# Designing a minibinder for an aromatic-ring-hydroxylating dioxygenase subunit

The target is the beta subunit of a bacterial aromatic-ring-hydroxylating dioxygenase.

Target sequence: MDRNAVEAFLIEEARLIDEKRWREWQKLFSTDALYWIPSNRLDADPLQHVSFVYDDMELLNERLIRLESEFCFAQAVPSSTLHQISNIAIAPGEQDGEIAVRSNQVIYEFKNNSQRRLEPLNIFPAFCEHILRRADTGVWQIRYKKVGLLNCDSEITNLTFLL

Starting binder sequence: GEEDAIKMLELATELVEVMKEYSESGSDESQQVFIDKWYKVLIFAYKHGFDELLEEFKDFQDKVRSGEMNIDELIEVVEDLVEEAQQ

Modelled complex:
Amino acid sequence: MDRNAVEAFLIEEARLIDEKRWREWQKLFSTDALYWIPSNRLDADPLQHVSFVYDDMELLNERLIRLESEFCFAQAVPSSTLHQISNIAIAPGEQDGEIAVRSNQVIYEFKNNSQRRLEPLNIFPAFCEHILRRADTGVWQIRYKKVGLLNCDSEITNLTFLL
Amino acid sequence: GEEDAIKMLELATELVEVMKEYSESGSDESQQVFIDKWYKVLIFAYKHGFDELLEEFKDFQDKVRSGEMNIDELIEVVEDLVEEAQQ
């Protein structure tokens, strides 16, 4: 997988999230994948500290069921998001058929109903890590995704969107 | 199992009750209670292998989102499912 293909993969993942195409986004993950958003981006061990998100694919499915239920029935207009992706660095993974990808991302969240809000735009800079694995079909999958938020250890108590 | 089916019926019955409360009050609090219970029903169905029920509830979600079904109509269909399961 060359740099252009990695960039296109990350852009497509972000587009799926921003368009709320959560089940298509979920299909990018391998069945053994981990999705991790630590409460402190410098945490090395998810078992020692509580995370905002620490999901295997069963827990991710539960998270998506929650998001879909809220999206369907909540009267509040859902937030709009935009991912900007930069500083992509590619390294060999530890296993054959895997690559390690680091990126910086800035996620903008616009809280709809801004007529009643003084500051409707939230900004979440993050250090992101992906491990991508080539499946037997030749399709590339996310085996690991870590989103290390810059300074959001207390303000993300209810994830109404995905990072 | 049979214990799972009994629990599923109990959760669905409670869901009907909170949906009716939301339909009557329209409050943000009753809406959140409804959403929480709806989520719990789907999660129980997912975790305990009620795949057909889970898919049916997802179809209801699609109809509500598209405007094909409103909340009162949703209450009626879920209530009918509960009544059928009790027979």

All structures here are computed, and every verdict on binding comes from a predicted score for the interface rather than from a measurement.

## Helix 2 and its neighbors

Design 1 makes the change K47→R in binder helix 2, where the lysine forms a salt bridge with target E62. The change is predicted to be neutral, and the starting sequence remains the running best. Arginine forms the same bridge, so either positive side chain appears to serve.

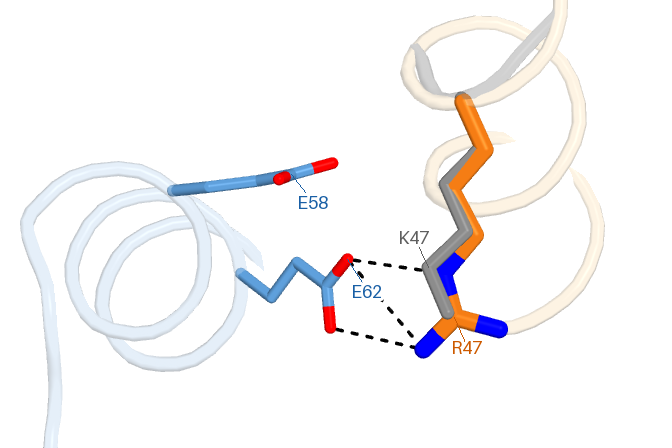
K47→R beside target E58 and E62, with the old side chain gray, the new one orange and target residues blue. Here and below, any dashes link polar atoms that lie close in one sampled model; only those that persist from model to model count as bonds in the text.

Design 2 combines F34→W in helix 2 with K58→M in helix 3. F34 rests against target F73, while K58 lies near the like charge of target R23. This design scores far below the running best. W34 still meets F73, but M58 only grazes target R23 and E68, and binder Q31 and I35 lose contacts. The larger ring may shift helix 2, or position 58 may need its charge; the pair cannot be separated.

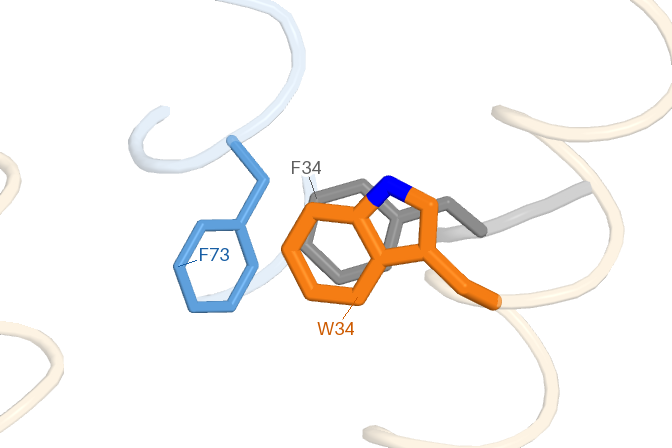
F34→W beside target F73.

Design 3 carries Q31→L, L42→D and K47→V in helix 2, and Q61→E in helix 3. Q31 hydrogen-bonds to the target backbone at F73 and Q75, L42 touches target I65, K47 pairs with target E62, and Q61 lies against target C72 and F73. The combination is predicted to be strongly deleterious. No reliable bound arrangement emerges, so new contacts cannot be read. Placing acids against nonpolar surface while removing a salt bridge is a plausible cause.

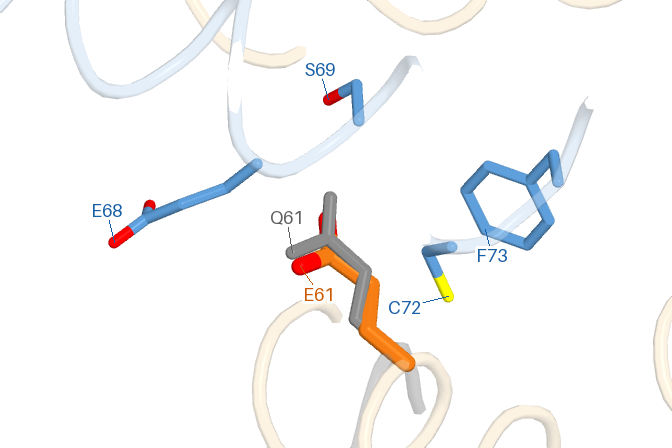
Q61→E near target E68, S69, C72 and F73.

Design 4 tests I71→L in helix 4, where isoleucine touches target F73. It scores about level with the running best and is not adopted. Leucine makes no consistent target contact, and binder Q31 loses its hydrogen bond to the target Q75 backbone. Both interactions appear dispensable.

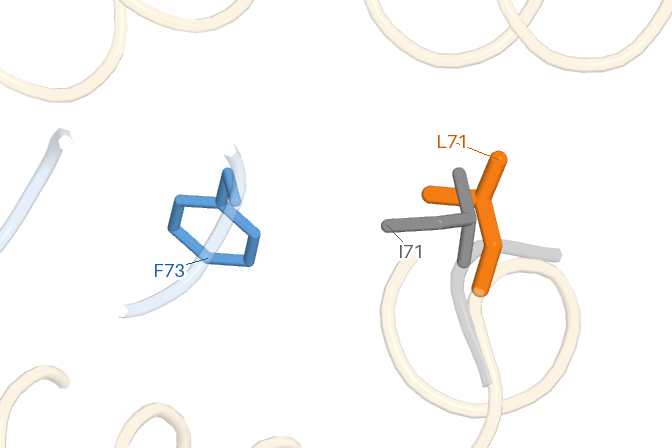
I71→L near target F73.

Design 5 returns to the lysine that pairs with target E62, this time with K47→M. It comes out behind in the prediction. Methionine merely brushes target E58 and E62. Since arginine is tolerated here, the likely requirement beside these acids is positive charge, and length alone does not suffice.

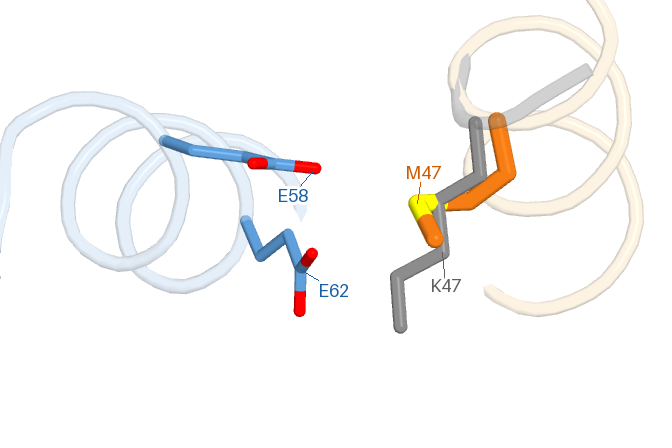
K47→M beside target E58 and E62.

## Helix 3 along target E68 to F73

Design 6 introduces K58→R at the lysine near target R23. The change is predicted to be beneficial, and this design becomes the running best. R58 remains near that like charge, but now packs against R23, hydrogen-bonds to target N61 and forms a salt bridge with target E68. Its broad guanidinium group probably reaches partners that lysine misses. Binder Q31 again loses its bond to the target Q75 backbone, evidently at little cost.

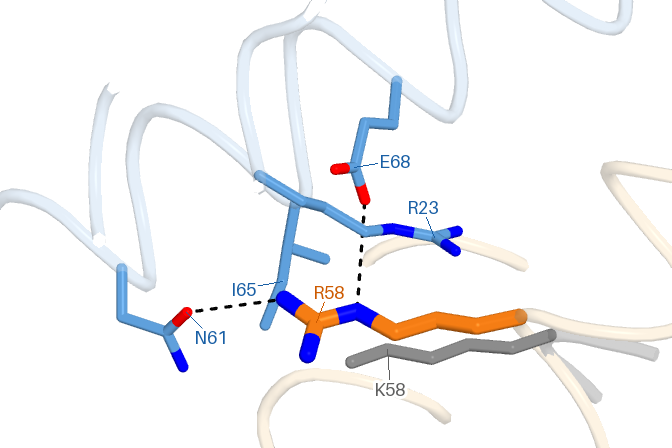
K58→R among target R23, N61, I65 and E68.

Design 7 shortens a side chain with Q61→N. In the running best, Q61 hydrogen-bonds to target S69 and lies against target C72 and F73. The result is inferior by the score. Asparagine retains only C72, and binder Y22 loses its hydrogen bond to target Q75. The shorter amide probably gives up reach, with nothing nearby to compensate.

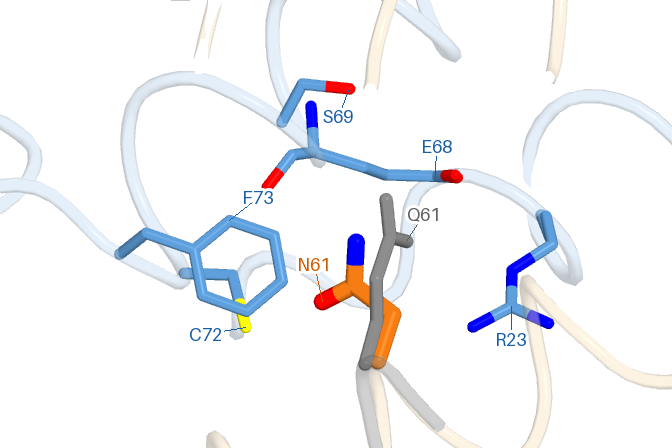
Q61→N near target E68, S69, C72 and F73.

## The middle of helix 2

Design 8 pairs L42→M with I43→L. Both original residues touch target I65, and I43 also touches target E62. The design scores above the running best and replaces it. M42 keeps I65, L43 keeps only E62, and the salt bridge between binder D36 and target R66 disappears. These contacts do not explain the gain. Flexible methionine may fit better, or leucine may favor the helix, but neither change is tested alone.

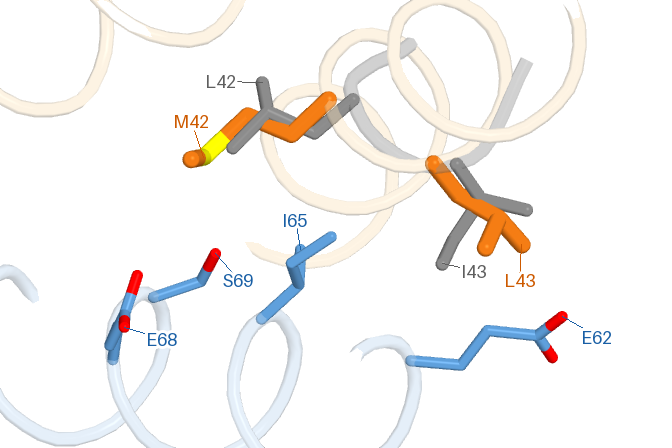
L42→M and I43→L beside target E62, I65, E68 and S69.

Design 9 combines S27→T, in a binder loop with no lasting target contact at that position, with W38→H. The tryptophan covers target S69 and F73. This design comes out far behind in the prediction. T27 stays clear of the target, and H38 keeps F73 but loses S69. The smaller, more polar ring may cover this surface poorly, although the loop change could also contribute.

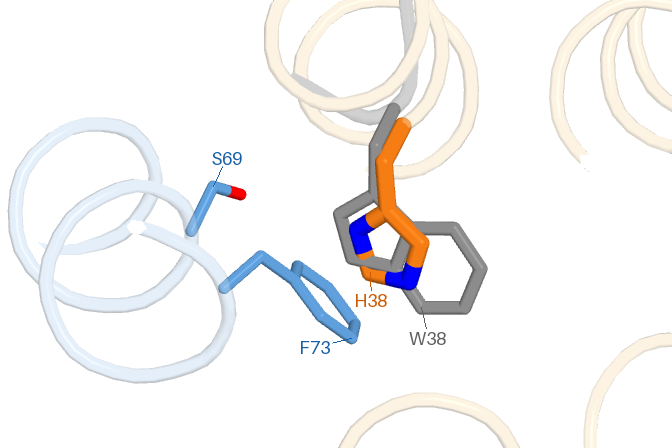
W38→H beside target S69 and F73.

Design 10 repeats W38→H, now with L74→F in helix 4, where leucine touches target F73. It scores below the running best. Both new rings meet F73, H38 hydrogen-bonds to target S69, and binder I35, D36 and Y46 gain contacts. Added contacts thus need not improve a design. The setbacks with H38 suggest that tryptophan's bulk matters, though neither isolates it.

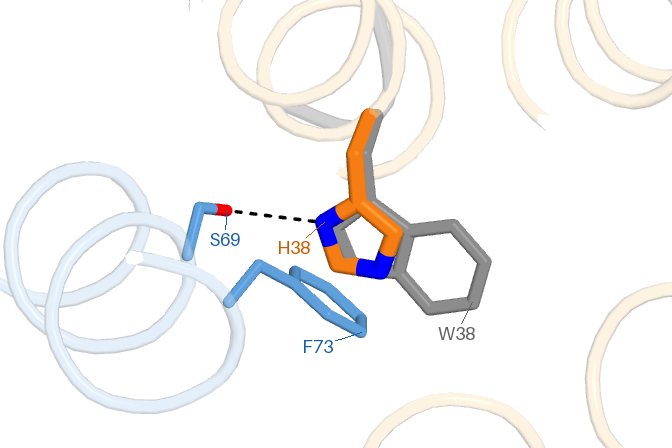
W38→H with target S69 and F73.

Design 11 makes E2→G in helix 1, at a residue without a stable target contact, and Y39→F, at a ring lying against target I65 and R66. The pair is predicted to be severely deleterious. The model cannot place this binder with confidence. The tyrosine hydroxyl may matter, or glycine may loosen helix 1, but the earlier contacts point to no clear cause.

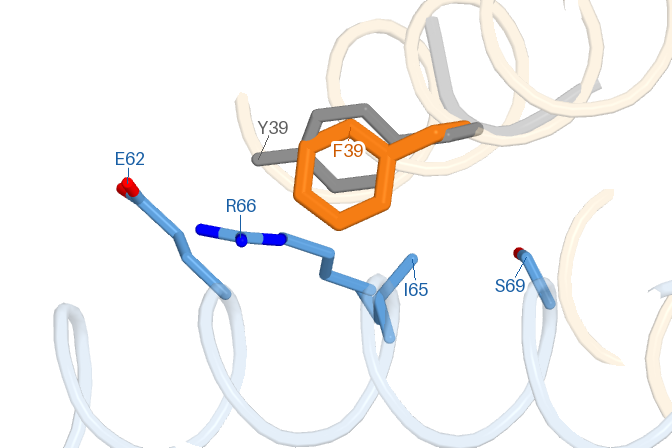
Y39→F, laid onto the earlier design's pose, beside target E62, I65, R66 and S69.

## Across the faces of helices 2 and 3

Design 12 carries G26→T in the loop, Y46→M in helix 2, and L54→F and R65→F in helix 3. G26 grazes target Q75 and L54 grazes target I65. Y46 spans target E58, N61, E62 and I65, while R65 lies against target F71 and C72. The design is far inferior by the score. T26 leaves the target, F54 packs against I65 and F65 keeps the arginine's partners. M46 reaches only I65, and binder R58 loses its hydrogen bond to target N61. Losing the tyrosine's broad coverage is one likely cost.

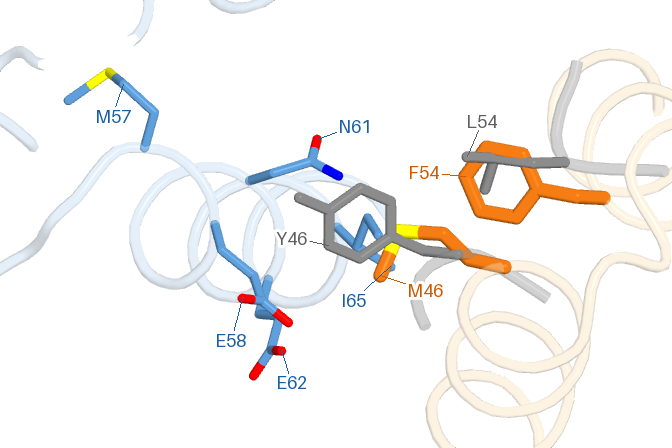
Y46→M and L54→F near target E58, N61, E62 and I65.

Design 13 combines Q31→S, K47→R, Q61→G and D62→F. In the running best, Q31 contacts target F73 and Q75, K47 bridges to target E58 and E62, and Q61 touches target E68, C72 and F73. D62 has no regular target partner. The design comes out ahead in the prediction, and all its changes pass into the running best.

S31 and G61 make only faint contact, and R47 pairs with target E62. F62 now packs against target E68, F71 and C72, while the binder G26 backbone gains a hydrogen bond to target Q75. The new ring may take over from Q61, with glycine making room, which would explain why shortening Q61 is tolerated here but not in design 7. No single change can be credited.

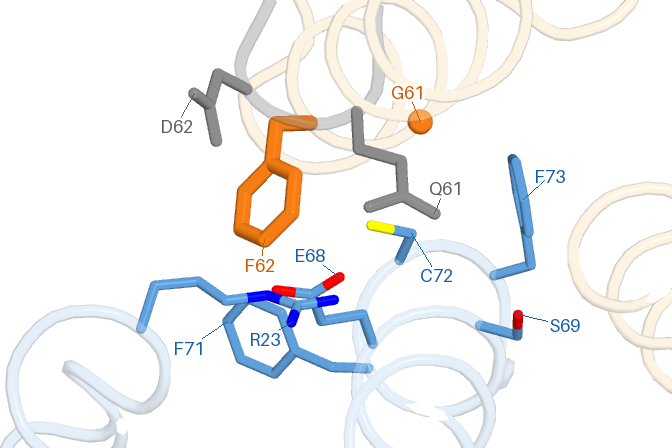
Q61→G and D62→F beside target E68, S69, F71, C72 and F73.

Design 14 alters helix 2 with S31→D, Q32→A, I35→N and Y46→F. S31 skims target F73 and Q75, Q32 hydrogen-bonds to target E70, I35 contacts target S69, E70, F73 and A74, and Y46 meets target N61, E62 and I65. It scores far below the running best. D31 makes little contact, A32 loses the hydrogen bond and N35 retains only E70. F46 keeps the tyrosine's partners and adds target E58. Suspicion therefore falls mainly on the other changes, especially polar asparagine in place of a well-packed isoleucine.

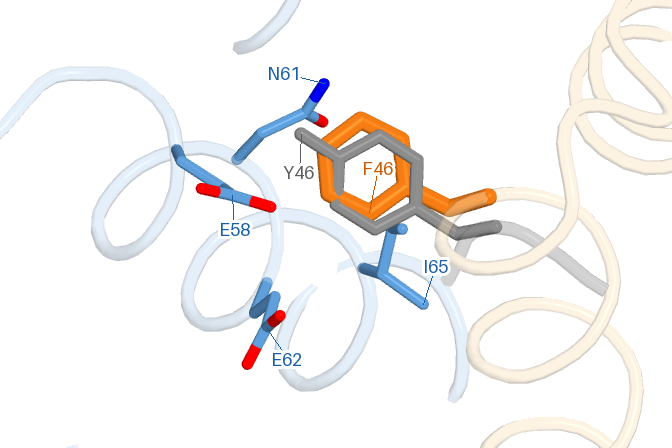
Y46→F beside target E58, N61, E62 and I65.

Design 15 introduces G26→R, R58→K, F62→Q and R65→E. The G26 backbone bonds to target Q75, R58 pairs with target E68, F62 covers target E68, F71 and C72, and R65 touches target F71, C72 and P78. The set is predicted to be deleterious. R26 preserves the backbone bond, but K58 loses the salt bridge, Q62 only brushes C72 and E65 loses P78. Reversing the change from design 6 and removing the ring probably both contribute.

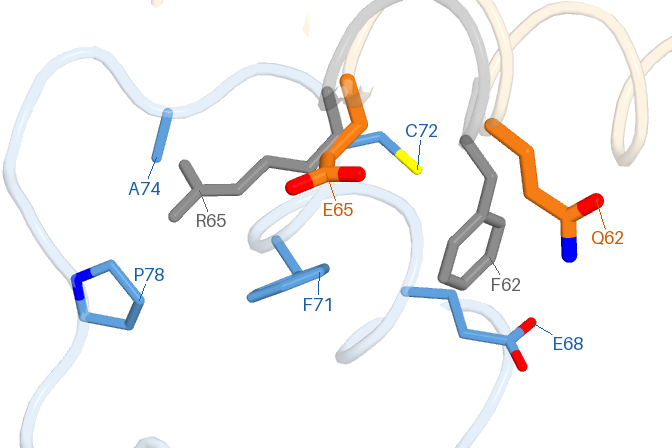
R65→E and F62→Q near target E68, F71, C72 and P78.

Design 16 reverses a charge in helix 2 with D36→K. The aspartate forms a salt bridge with target R66 but also sits near the like charge of target E70. The score is essentially unchanged, and the running best stands. K36 holds no consistent target contact, and binder Q32 and I35 lose contacts with target E70 and S69, respectively. Relief of repulsion may offset these losses.

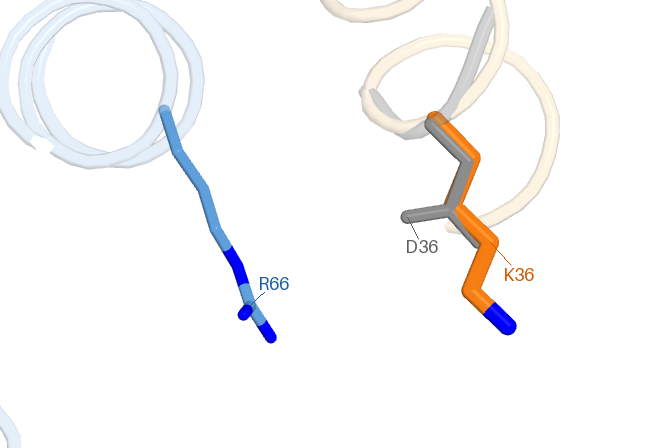
D36→K near target R66.

## What the target favors

The best overall is design 13, which scores far above the start and has a confidently predicted interface. It carries Q31→S, L42→M, I43→L, K47→R, K58→R, Q61→G and D62→F.

Final binder sequence: GEEDAIKMLELATELVEVMKEYSESGSDESSQVFIDKWYKVMLFAYRHGFDELLEEFRDFGFKVRSGEMNIDELIEVVEDLVEEAQQ

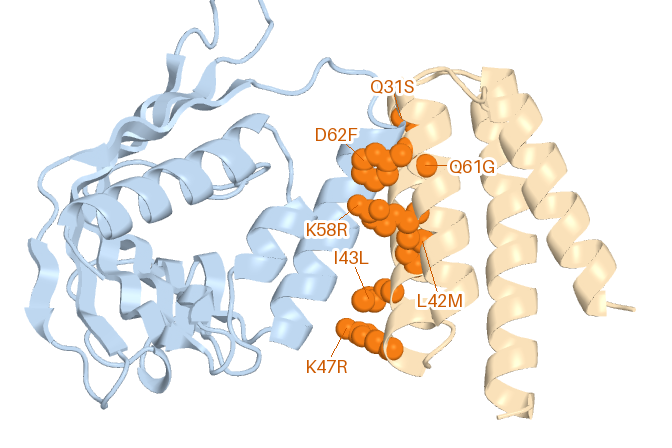
The whole final complex, with the target pale blue, the binder pale orange and side chains that differ from the start as orange spheres.

The predictions favor nonpolar and aromatic cover over the target's helical surface. Binder F34, I35, W38, V64 and L74 surround target F73, while binder Y39, M42 and Y46 cover target I65, with L43 alongside at target E62. Binder F62 and R65 extend the interface over target F71 and C72. Most preferences here are tentative because the changes come in groups.

The clearest predicted preferences concern charge: lysine or arginine at binder position 47, facing target E62, and arginine over lysine at position 58, facing target E68. Binder I71 and the D36 salt bridge appear less important.

The predictions argue against methionine at binder position 47 and against shortening Q61 to asparagine on its own. They also counsel caution with smaller or more polar residues at I35, W38, Y39 and F62, an acid at position 42, a larger ring at F34, or loss of the ring at Y46.